# A minibinder against a Salinicola DUF2845 domain-containing protein

The surface covered by this binder was the exposed edge of a β-sheet, together with neighbouring strands and loops, on a DUF2845 domain-containing protein from Salinicola.

Target sequence: MDLPWTRAKLGLWLTASVLIGMTGSAHAMRCDDGLTADGDSPEQVLSKCGTPASRVIELPQKRGGHVIEGAVTVERWVYGPRSGARYHLRFVAGKLVDEAVEIVP

Starting 83-residue minibinder: GYVSVDEAVEKLMKYAEEHAANGYDVNQGILMMFAKPFKEHAAEYKNPTAVVEKEKDGVTIYLYNKDGDLVGIFELPLKPKNQ

Predicted starting complex, target first:
């Protein structure tokens, strides 16, 4: 008797968690010293994952010697290949916001 | 000095070959994946210029717009094969 309602409650929580988790954590990169997470700083990712295979830093644009309002530093890092994949990380204003997986042969 | 985007890519390839000859791991796929975003970002600016620096453990490209503002830094770390 208790198992059916417990499974239903657990299934509801898992369904809700899966929906939320799929929007936020589907592409976390697993490193030797932890998982990457949204909001990680470049320093935290370096600590967890070490030096990337490449690092691109896009600096804020200036007009007449002044930073354009709303312009921020964007960083794009590549890790791998690791187990047949490259990981593309994007930092906006010092916070990890995107992690994409590229399958490589 | 300041060079064109095409000349910066040529310098990148030259410095990567020099690192490979000196016992550094230089993966061709990574090199191509590095050069592509550099060229793509540079194409967003009119008359861009670059500085390519050969470092002990890598190559760095600094990208400048027509007004001399630094608009990009492109770092390619390279590891010695024996580490």
């Amino acid at each position: 008797m208790d198992l059916p309602w417990t499974r239903a409650k657990l299934g509801l929580w898992l369904t809700a968690s899966v929906l939320i988790g799929m929007t936020g954590s589907a592409h976390a990169m697993r490193c030797d010293d932890g998982l990457t997470a949204d909001g990680d700083s470049p320093e935290q990712v370096l600590s967890k994952c070490g030096t990337p295979a490449s690092r691109v830093i896009e600096l804020p644009q200036k007009r007449g010697g002044h930073v354009i309002e709303g312009a921020v530093t964007v960083e794009r890092w590549v890790y791998g290949p690791r187990s047949g994949a490259r990981y593309h990380l994007r930092f906006v204003a010092g916070k990890l916001v995107d992690e994409a997986v590229e399958i490589v042969p | 000095g300041y060079v064109s985007v095409d000349e910066a890519v040529e310098k990148l390839m030259k410095y990567a070959e020099e690192h490979a000859a000196n016992g550094y791991d230089v993966n061709q796929g990574i090199l191509m994946m590095f050069a592509k975003p550099f060229k793509e970002h540079a194409a967003e600016y009119k008359n861009p210029t670059a500085v390519v620096e050969k470092e002990k453990d890598g190559v760095t490209i600094y990208l400048y717009n027509k007004d001399g503002d630094l608009v990009g830094i492109f770092e390619l770390p390279l590891k010695p094969k024996n580490q």

Every structure and every verdict on binding came from prediction, not measurement.

Val71, Ile73 and Glu75 in the binder's third strand formed backbone hydrogen bonds with target Leu59, Ile57 and Arg55, respectively. The binder's second helix lay alongside, against target Ser54, Val56, Glu58 and Arg86. Each mutant was compared with the reference, the best design up to that point.

## Tyrosine 45 to leucine and valine 71 to phenylalanine

This pair was predicted to be damaging. Binder Tyr45, in a loop, had rested against target Gln61, while Val71 paired with target Leu59. The mutant could not be placed reliably on the target, and neither mutation could be blamed separately.

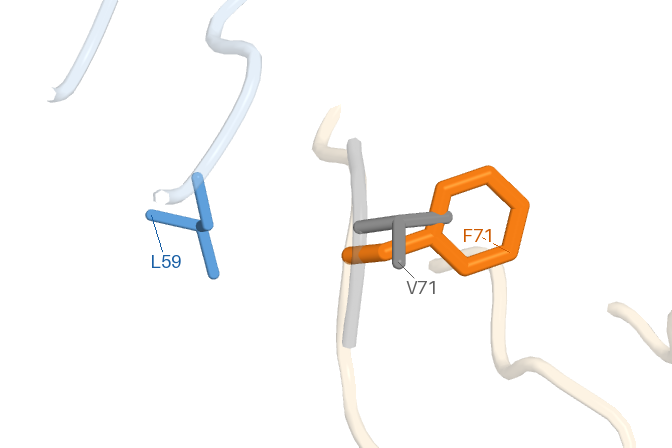
Valine 71 to phenylalanine beside target Leu59, with the old side chain gray, the new one orange and the target blue. These views use one predicted model apiece and draw its polar contacts as dashes; only those that persist from model to model count as bonds in the text.

## Glutamate 75 to arginine

Predicted affinity decreased sharply. Binder Glu75 had formed a salt bridge with target Arg55, and the mutant gave no dependable model of the complex. Reversing the charge probably set two arginines against each other.

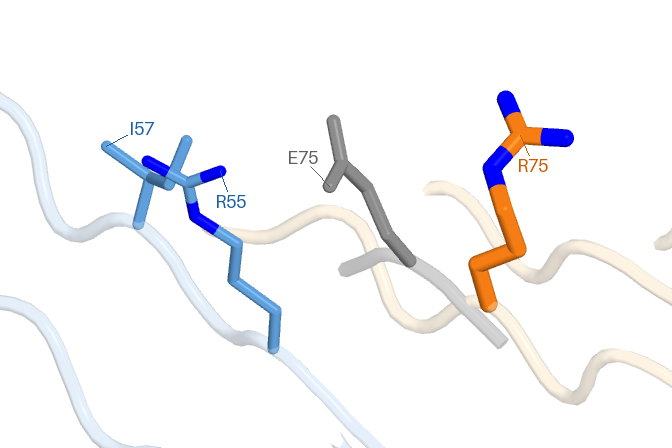
Glutamate 75 to arginine, with target Arg55 and Ile57.

## Isoleucine 30 to asparagine

This mutation in the second helix was predicted to be highly advantageous, and the mutant became the reference. Isoleucine had only grazed target Ala53 and Arg86, whereas asparagine hydrogen-bonded to the target's Gly80 backbone and to Arg86. An amide can both donate and accept hydrogen bonds, which apparently suited this polar site and outweighed the loss of binder Tyr45's contact with target Gln61.

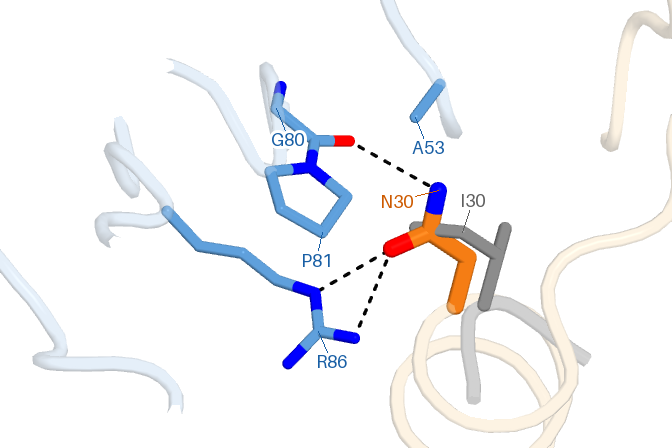
Isoleucine 30 to asparagine among target Ala53, Gly80, Pro81 and Arg86.

## Proline 77 to threonine

Threonine was predicted to be tolerated, without benefit, and was not kept. Binder Pro77 had touched target Thr51 and Ala53; threonine still met Thr51 and made a backbone hydrogen bond with Ala53. Binder Asn27 and Met33 gained contacts with target Pro81 and His88, but the salt bridge to target Arg55 disappeared, so gains and losses may have cancelled.

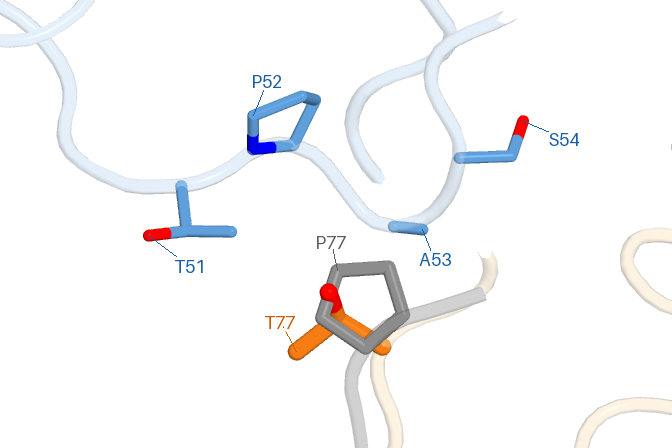
Proline 77 to threonine beside target Thr51, Pro52, Ala53 and Ser54.

## Glycine 72 to tyrosine and isoleucine 73 to tryptophan

Together these mutations were expected to hurt badly. Binder Gly72 had scarcely reached the target, while Ile73 lay against target Ile57 and paired with its backbone. No credible bound arrangement emerged for the mutant. Two large rings may have crowded the paired strands, though either alone could have been responsible.

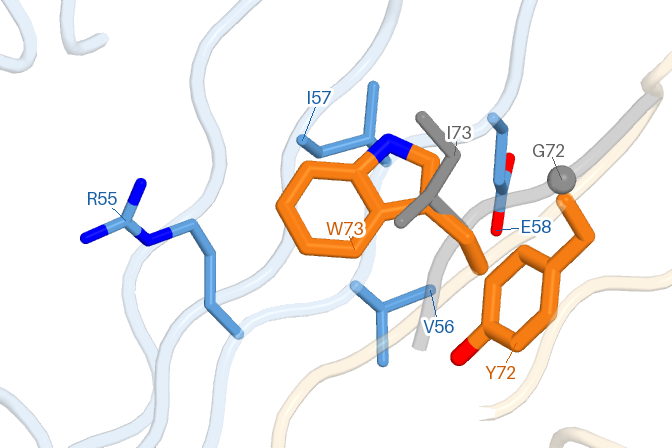
Glycine 72 to tyrosine and isoleucine 73 to tryptophan, overlaid on the reference pose, with target Arg55 through Glu58.

## Asparagine 30 to tryptophan

Predicted affinity decreased steeply. The hydrogen bonds to target Gly80 and Arg86 gave way to a glancing contact with Ala53, and binder Phe34 left target Ser54. Bulk seemed a poor substitute for well-placed polar groups.

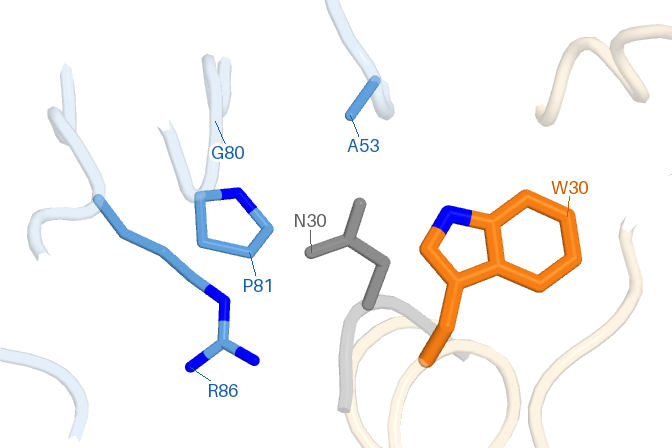
Asparagine 30 to tryptophan, with target Ala53, Gly80, Pro81 and Arg86.

## Phenylalanine 74 to glutamine

This third-strand mutation was predicted to be severely damaging. Both side chains lay against target Val56, so the contacts alone did not explain the result. An aromatic ring plausibly buried the nonpolar valine, or supported the binder's fold, better than an amide could.

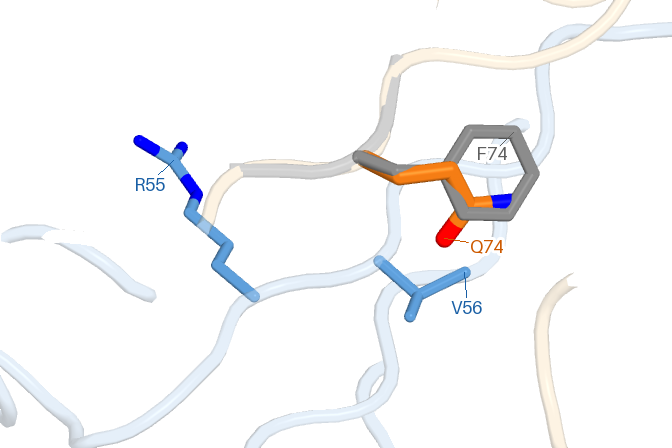
Phenylalanine 74 to glutamine near target Arg55 and Val56.

## Proline 77 to phenylalanine

Predicted affinity increased, and Phe77 joined Asn30 in the reference. Where proline had met only target Thr51 and Ala53, phenylalanine covered the stretch from Thr51 to Arg55 and formed a backbone hydrogen bond with Ala53. Binder Asn27 also reached target Pro81, although binder Ile73 lost its packing against target Ile57. Threonine had made a backbone bond here without a net gain, suggesting that the ring's broad surface mattered.

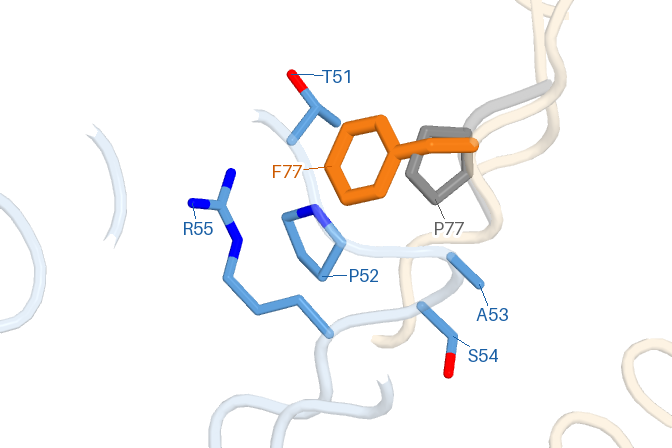
Proline 77 to phenylalanine, with the old binder overlaid on the new pose beside target Thr51 through Arg55.

## Glutamate 75 to methionine

Methionine left predicted affinity essentially unchanged and was not retained. It gave up the salt bridge to target Arg55 but preserved the backbone bond and packing there, and also reached Ile57. Binder Phe77 drew away from target Ser54 and Arg55. The added nonpolar contact may have offset these losses.

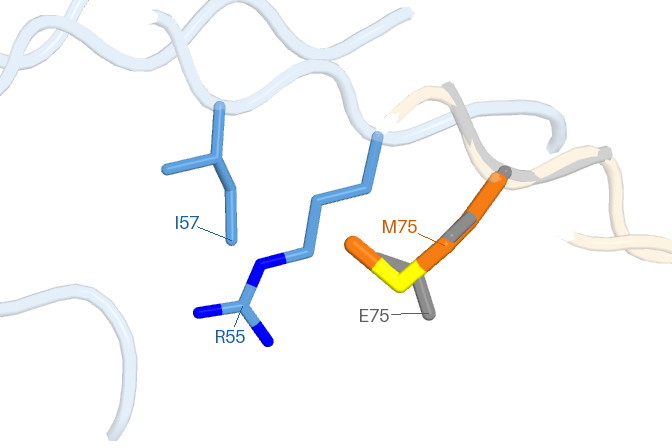
Glutamate 75 to methionine beside target Arg55 and Ile57.

## Leucine 70 to glutamine and phenylalanine 74 to isoleucine

The double mutation was expected to hurt greatly. Binder loop residue 70 still touched target Leu59, residue 74 still touched target Val56, and Ile73 regained its packing with target Ile57. These contacts offered no explanation, although one mutation added polarity and the other reduced size, each opposite a nonpolar partner.

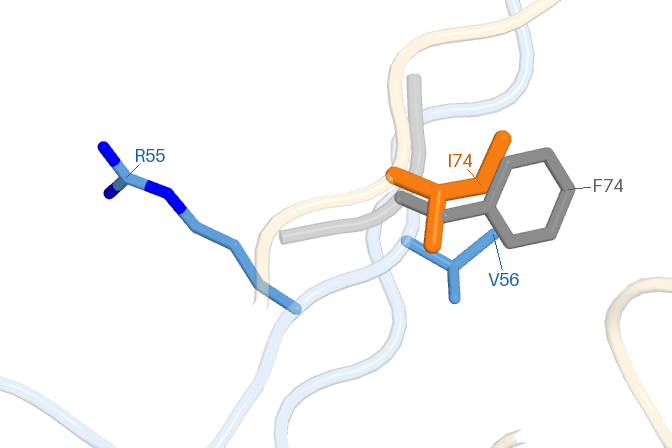
Phenylalanine 74 to isoleucine, with target Arg55 and Val56.

## Glutamate 75 to glutamine

The neutral amide was predicted to be tolerated, with no advantage, so glutamate stayed. Glutamine kept the backbone bond and packing with target Arg55 without the salt bridge, and binder Ile73 settled against target Ile57. Taken with methionine and arginine, this implied that negative charge was optional here and positive charge unwelcome.

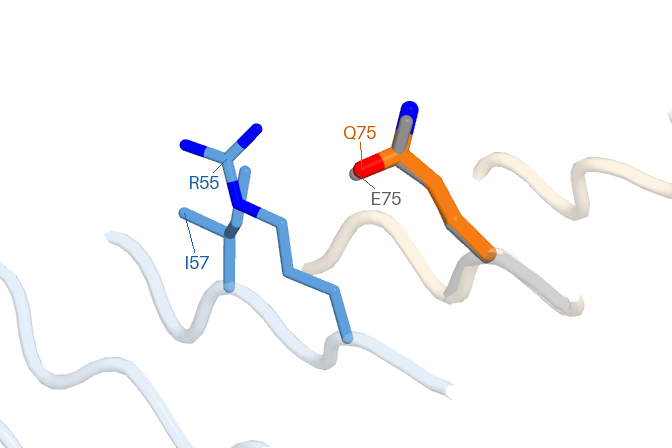
Glutamate 75 to glutamine near target Arg55 and Ile57.

## Asparagine 30 to valine and leucine 76 to glutamate

A large decrease in predicted affinity followed. Valine touched target Arg86 but could not reproduce asparagine's hydrogen bonds. Binder Asn27 also lost a hydrogen bond to that arginine, and Phe77 parted from target Ser54. Binder residue 76 only skimmed target Ala53 and Ser54 in either form, though a charge there might have unsettled the fold. The two effects could not be separated.

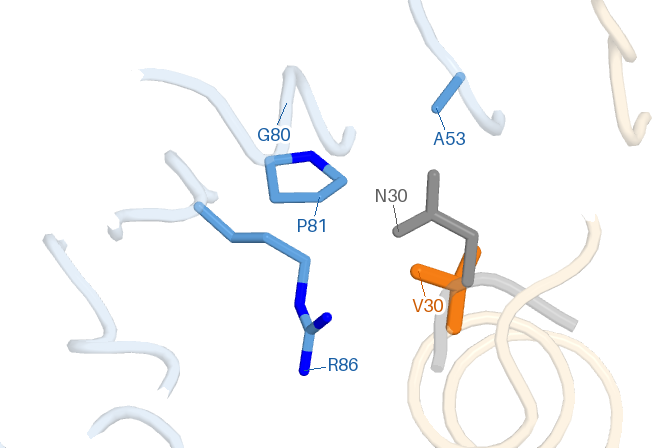
Asparagine 30 to valine among target Ala53, Gly80, Pro81 and Arg86.

## Lysine 39 to leucine and lysine 46 to proline

These mutations were expected neither to help nor to hurt, and the reference stood. Neither position, in the second helix and a loop respectively, touched the target consistently before or after. Binder Phe34 gained contacts with target Ala53 and Val78, as did binder Phe38 with target Val56. Meanwhile, binder Asn27 lost its hold on target Pro81 and Arg86, and binder Asn30 its bond to target Gly80, perhaps an even exchange.

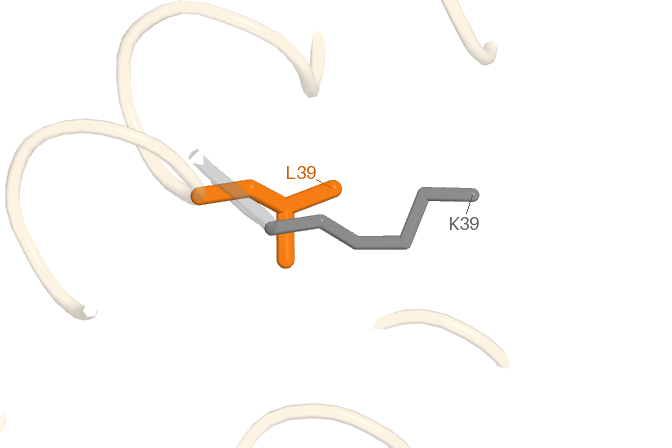
Lysine 39 to leucine, with no target residue near enough to draw.

## Glutamate 40 to proline

Proline was predicted to be damaging here. Neither residue made lasting contact with the target, but binder Phe77 lost touch with target Ser54. Proline lacks the backbone NH used in helical hydrogen bonds and may have distorted the second helix.

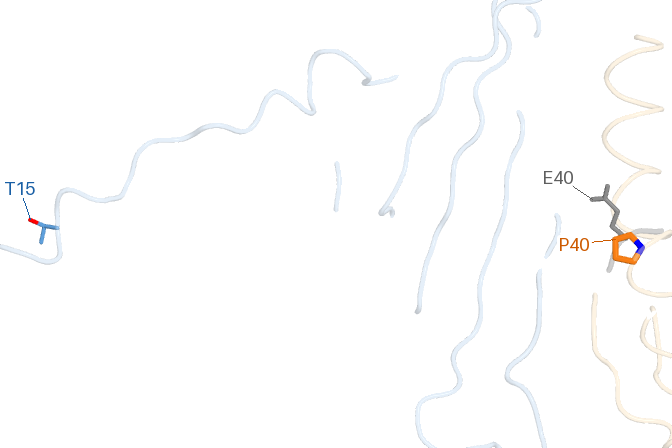
Glutamate 40 to proline, with target Thr15.

## Isoleucine 73 to arginine

Predicted affinity decreased greatly. Arginine retained the backbone bond with target Ile57 and even added packing against it, while binder Phe77 withdrew from target Ser54 and Arg55. A long, positive side chain probably fitted poorly beside a nonpolar residue and near the target's own Arg55.

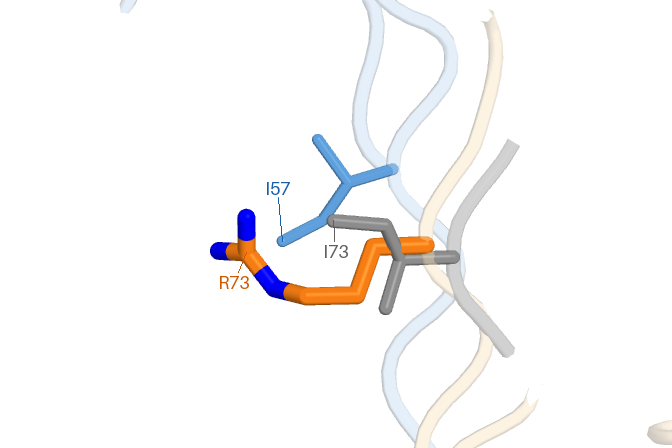
Isoleucine 73 to arginine beside target Ile57.

## Leucine 70 to phenylalanine and phenylalanine 77 to tyrosine

This combination was predicted to be very damaging. Binder residue 70 stayed against target Leu59, and Ile73 regained packing with target Ile57. Tyrosine kept the contacts from target Thr51 to Ala53, including the backbone bond, but lost Ser54 and Arg55. Its hydroxyl may have displaced the ring, although the extra bulk at position 70 could equally have been at fault.

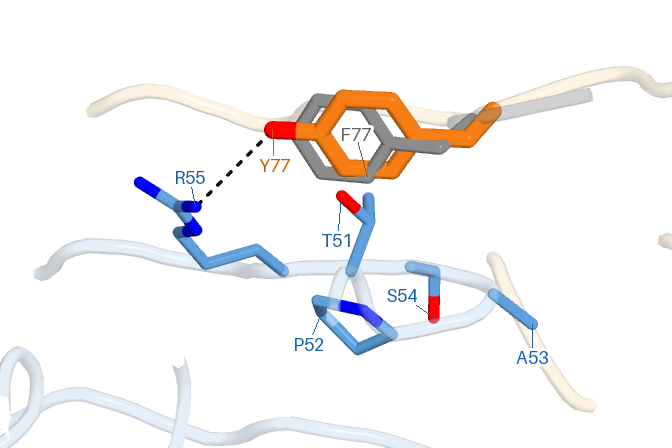
Phenylalanine 77 to tyrosine along target Thr51 through Arg55.

## Phenylalanine 74 to glutamine, with Phe77 present

On this reference the mutation was again expected to hurt, though less severely. Glutamine merely brushed target Ser54, Arg55 and Val56, giving up the ring's packing on the valine, and binder Phe77 lost target Ser54. New contacts from binder Phe38 and Tyr45, to target Val56 and Gln61, may have softened the loss.

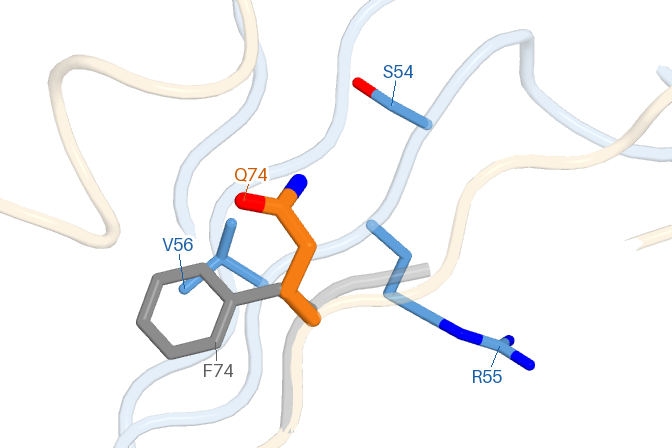
Phenylalanine 74 to glutamine, with target Ser54, Arg55 and Val56.

## Proline 37 to threonine and glycine 72 to lysine

The pair was expected to help, and both mutations were kept. Binder Gly72 had only grazed target Ile57, whereas lysine lay against target Glu58, a plausible charge match although no salt bridge was modelled. Binder Thr37 lightly touched target Val56, where proline by then had no steady contact, and may have relaxed the second helix. Binder Met33 gained target Val78, while binder Asn27 and His41 lost their contacts, the latter with target Glu58. Neither mutation could be credited alone.

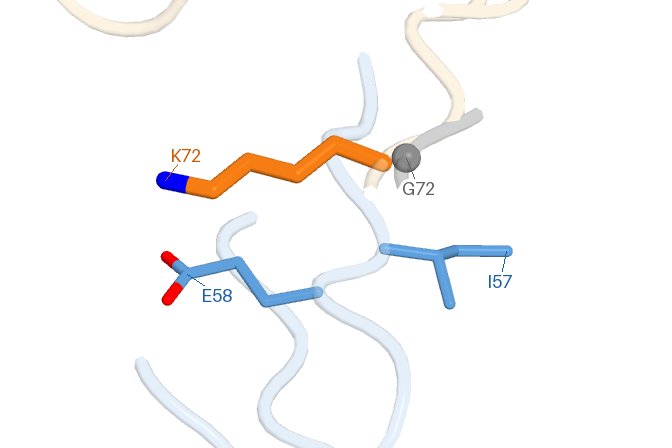
Glycine 72 to lysine beside target Ile57 and Glu58.

## The final design and what the target favored

The best design combined isoleucine 30 to asparagine, proline 37 to threonine, glycine 72 to lysine and proline 77 to phenylalanine. Its interface was modelled with confidence, and its predicted affinity was far above that of the starting design.

Final sequence: GYVSVDEAVEKLMKYAEEHAANGYDVNQGNLMMFAKTFKEHAAEYKNPTAVVEKEKDGVTIYLYNKDGDLVKIFELFLKPKNQ

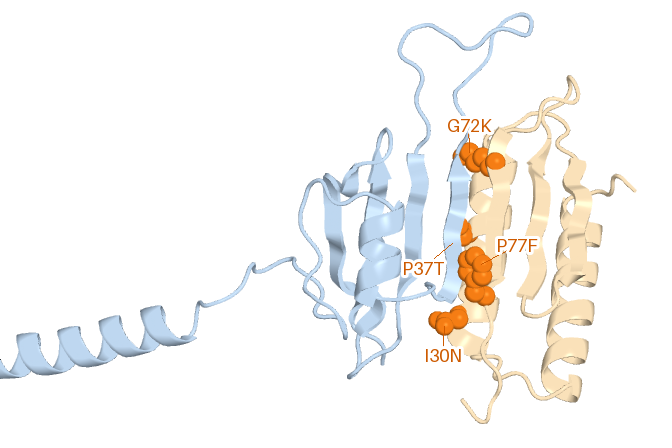
The whole final complex, with the target pale blue, the binder pale orange and side chains that differ from the start as orange spheres.

The predictions favored a binder strand paired with the target's edge through the backbones of positions 71, 73, 75 and 77. Along it, they preferred phenylalanine at 74 over target Val56, phenylalanine at 77 across target Thr51 to Arg55, and isoleucine at 73. Binder position 75 accepted glutamate, glutamine or methionine opposite target Arg55. In the helix, they favored a small amide at 30 to bond with target Gly80 and Arg86, with binder Met33 and Phe34 packing nearby. Binder Thr37 and Lys72 were favored as a pair, and Leu70, changed only alongside other mutations, remained against target Leu59.

The predictions disfavored arginine at binder positions 73 and 75, loss of the ring at 74, nonpolar residues at 30 and proline at helix position 40. Larger aromatics at 70 through 73 and tyrosine at 77 also fared poorly, but were examined only in double mutants.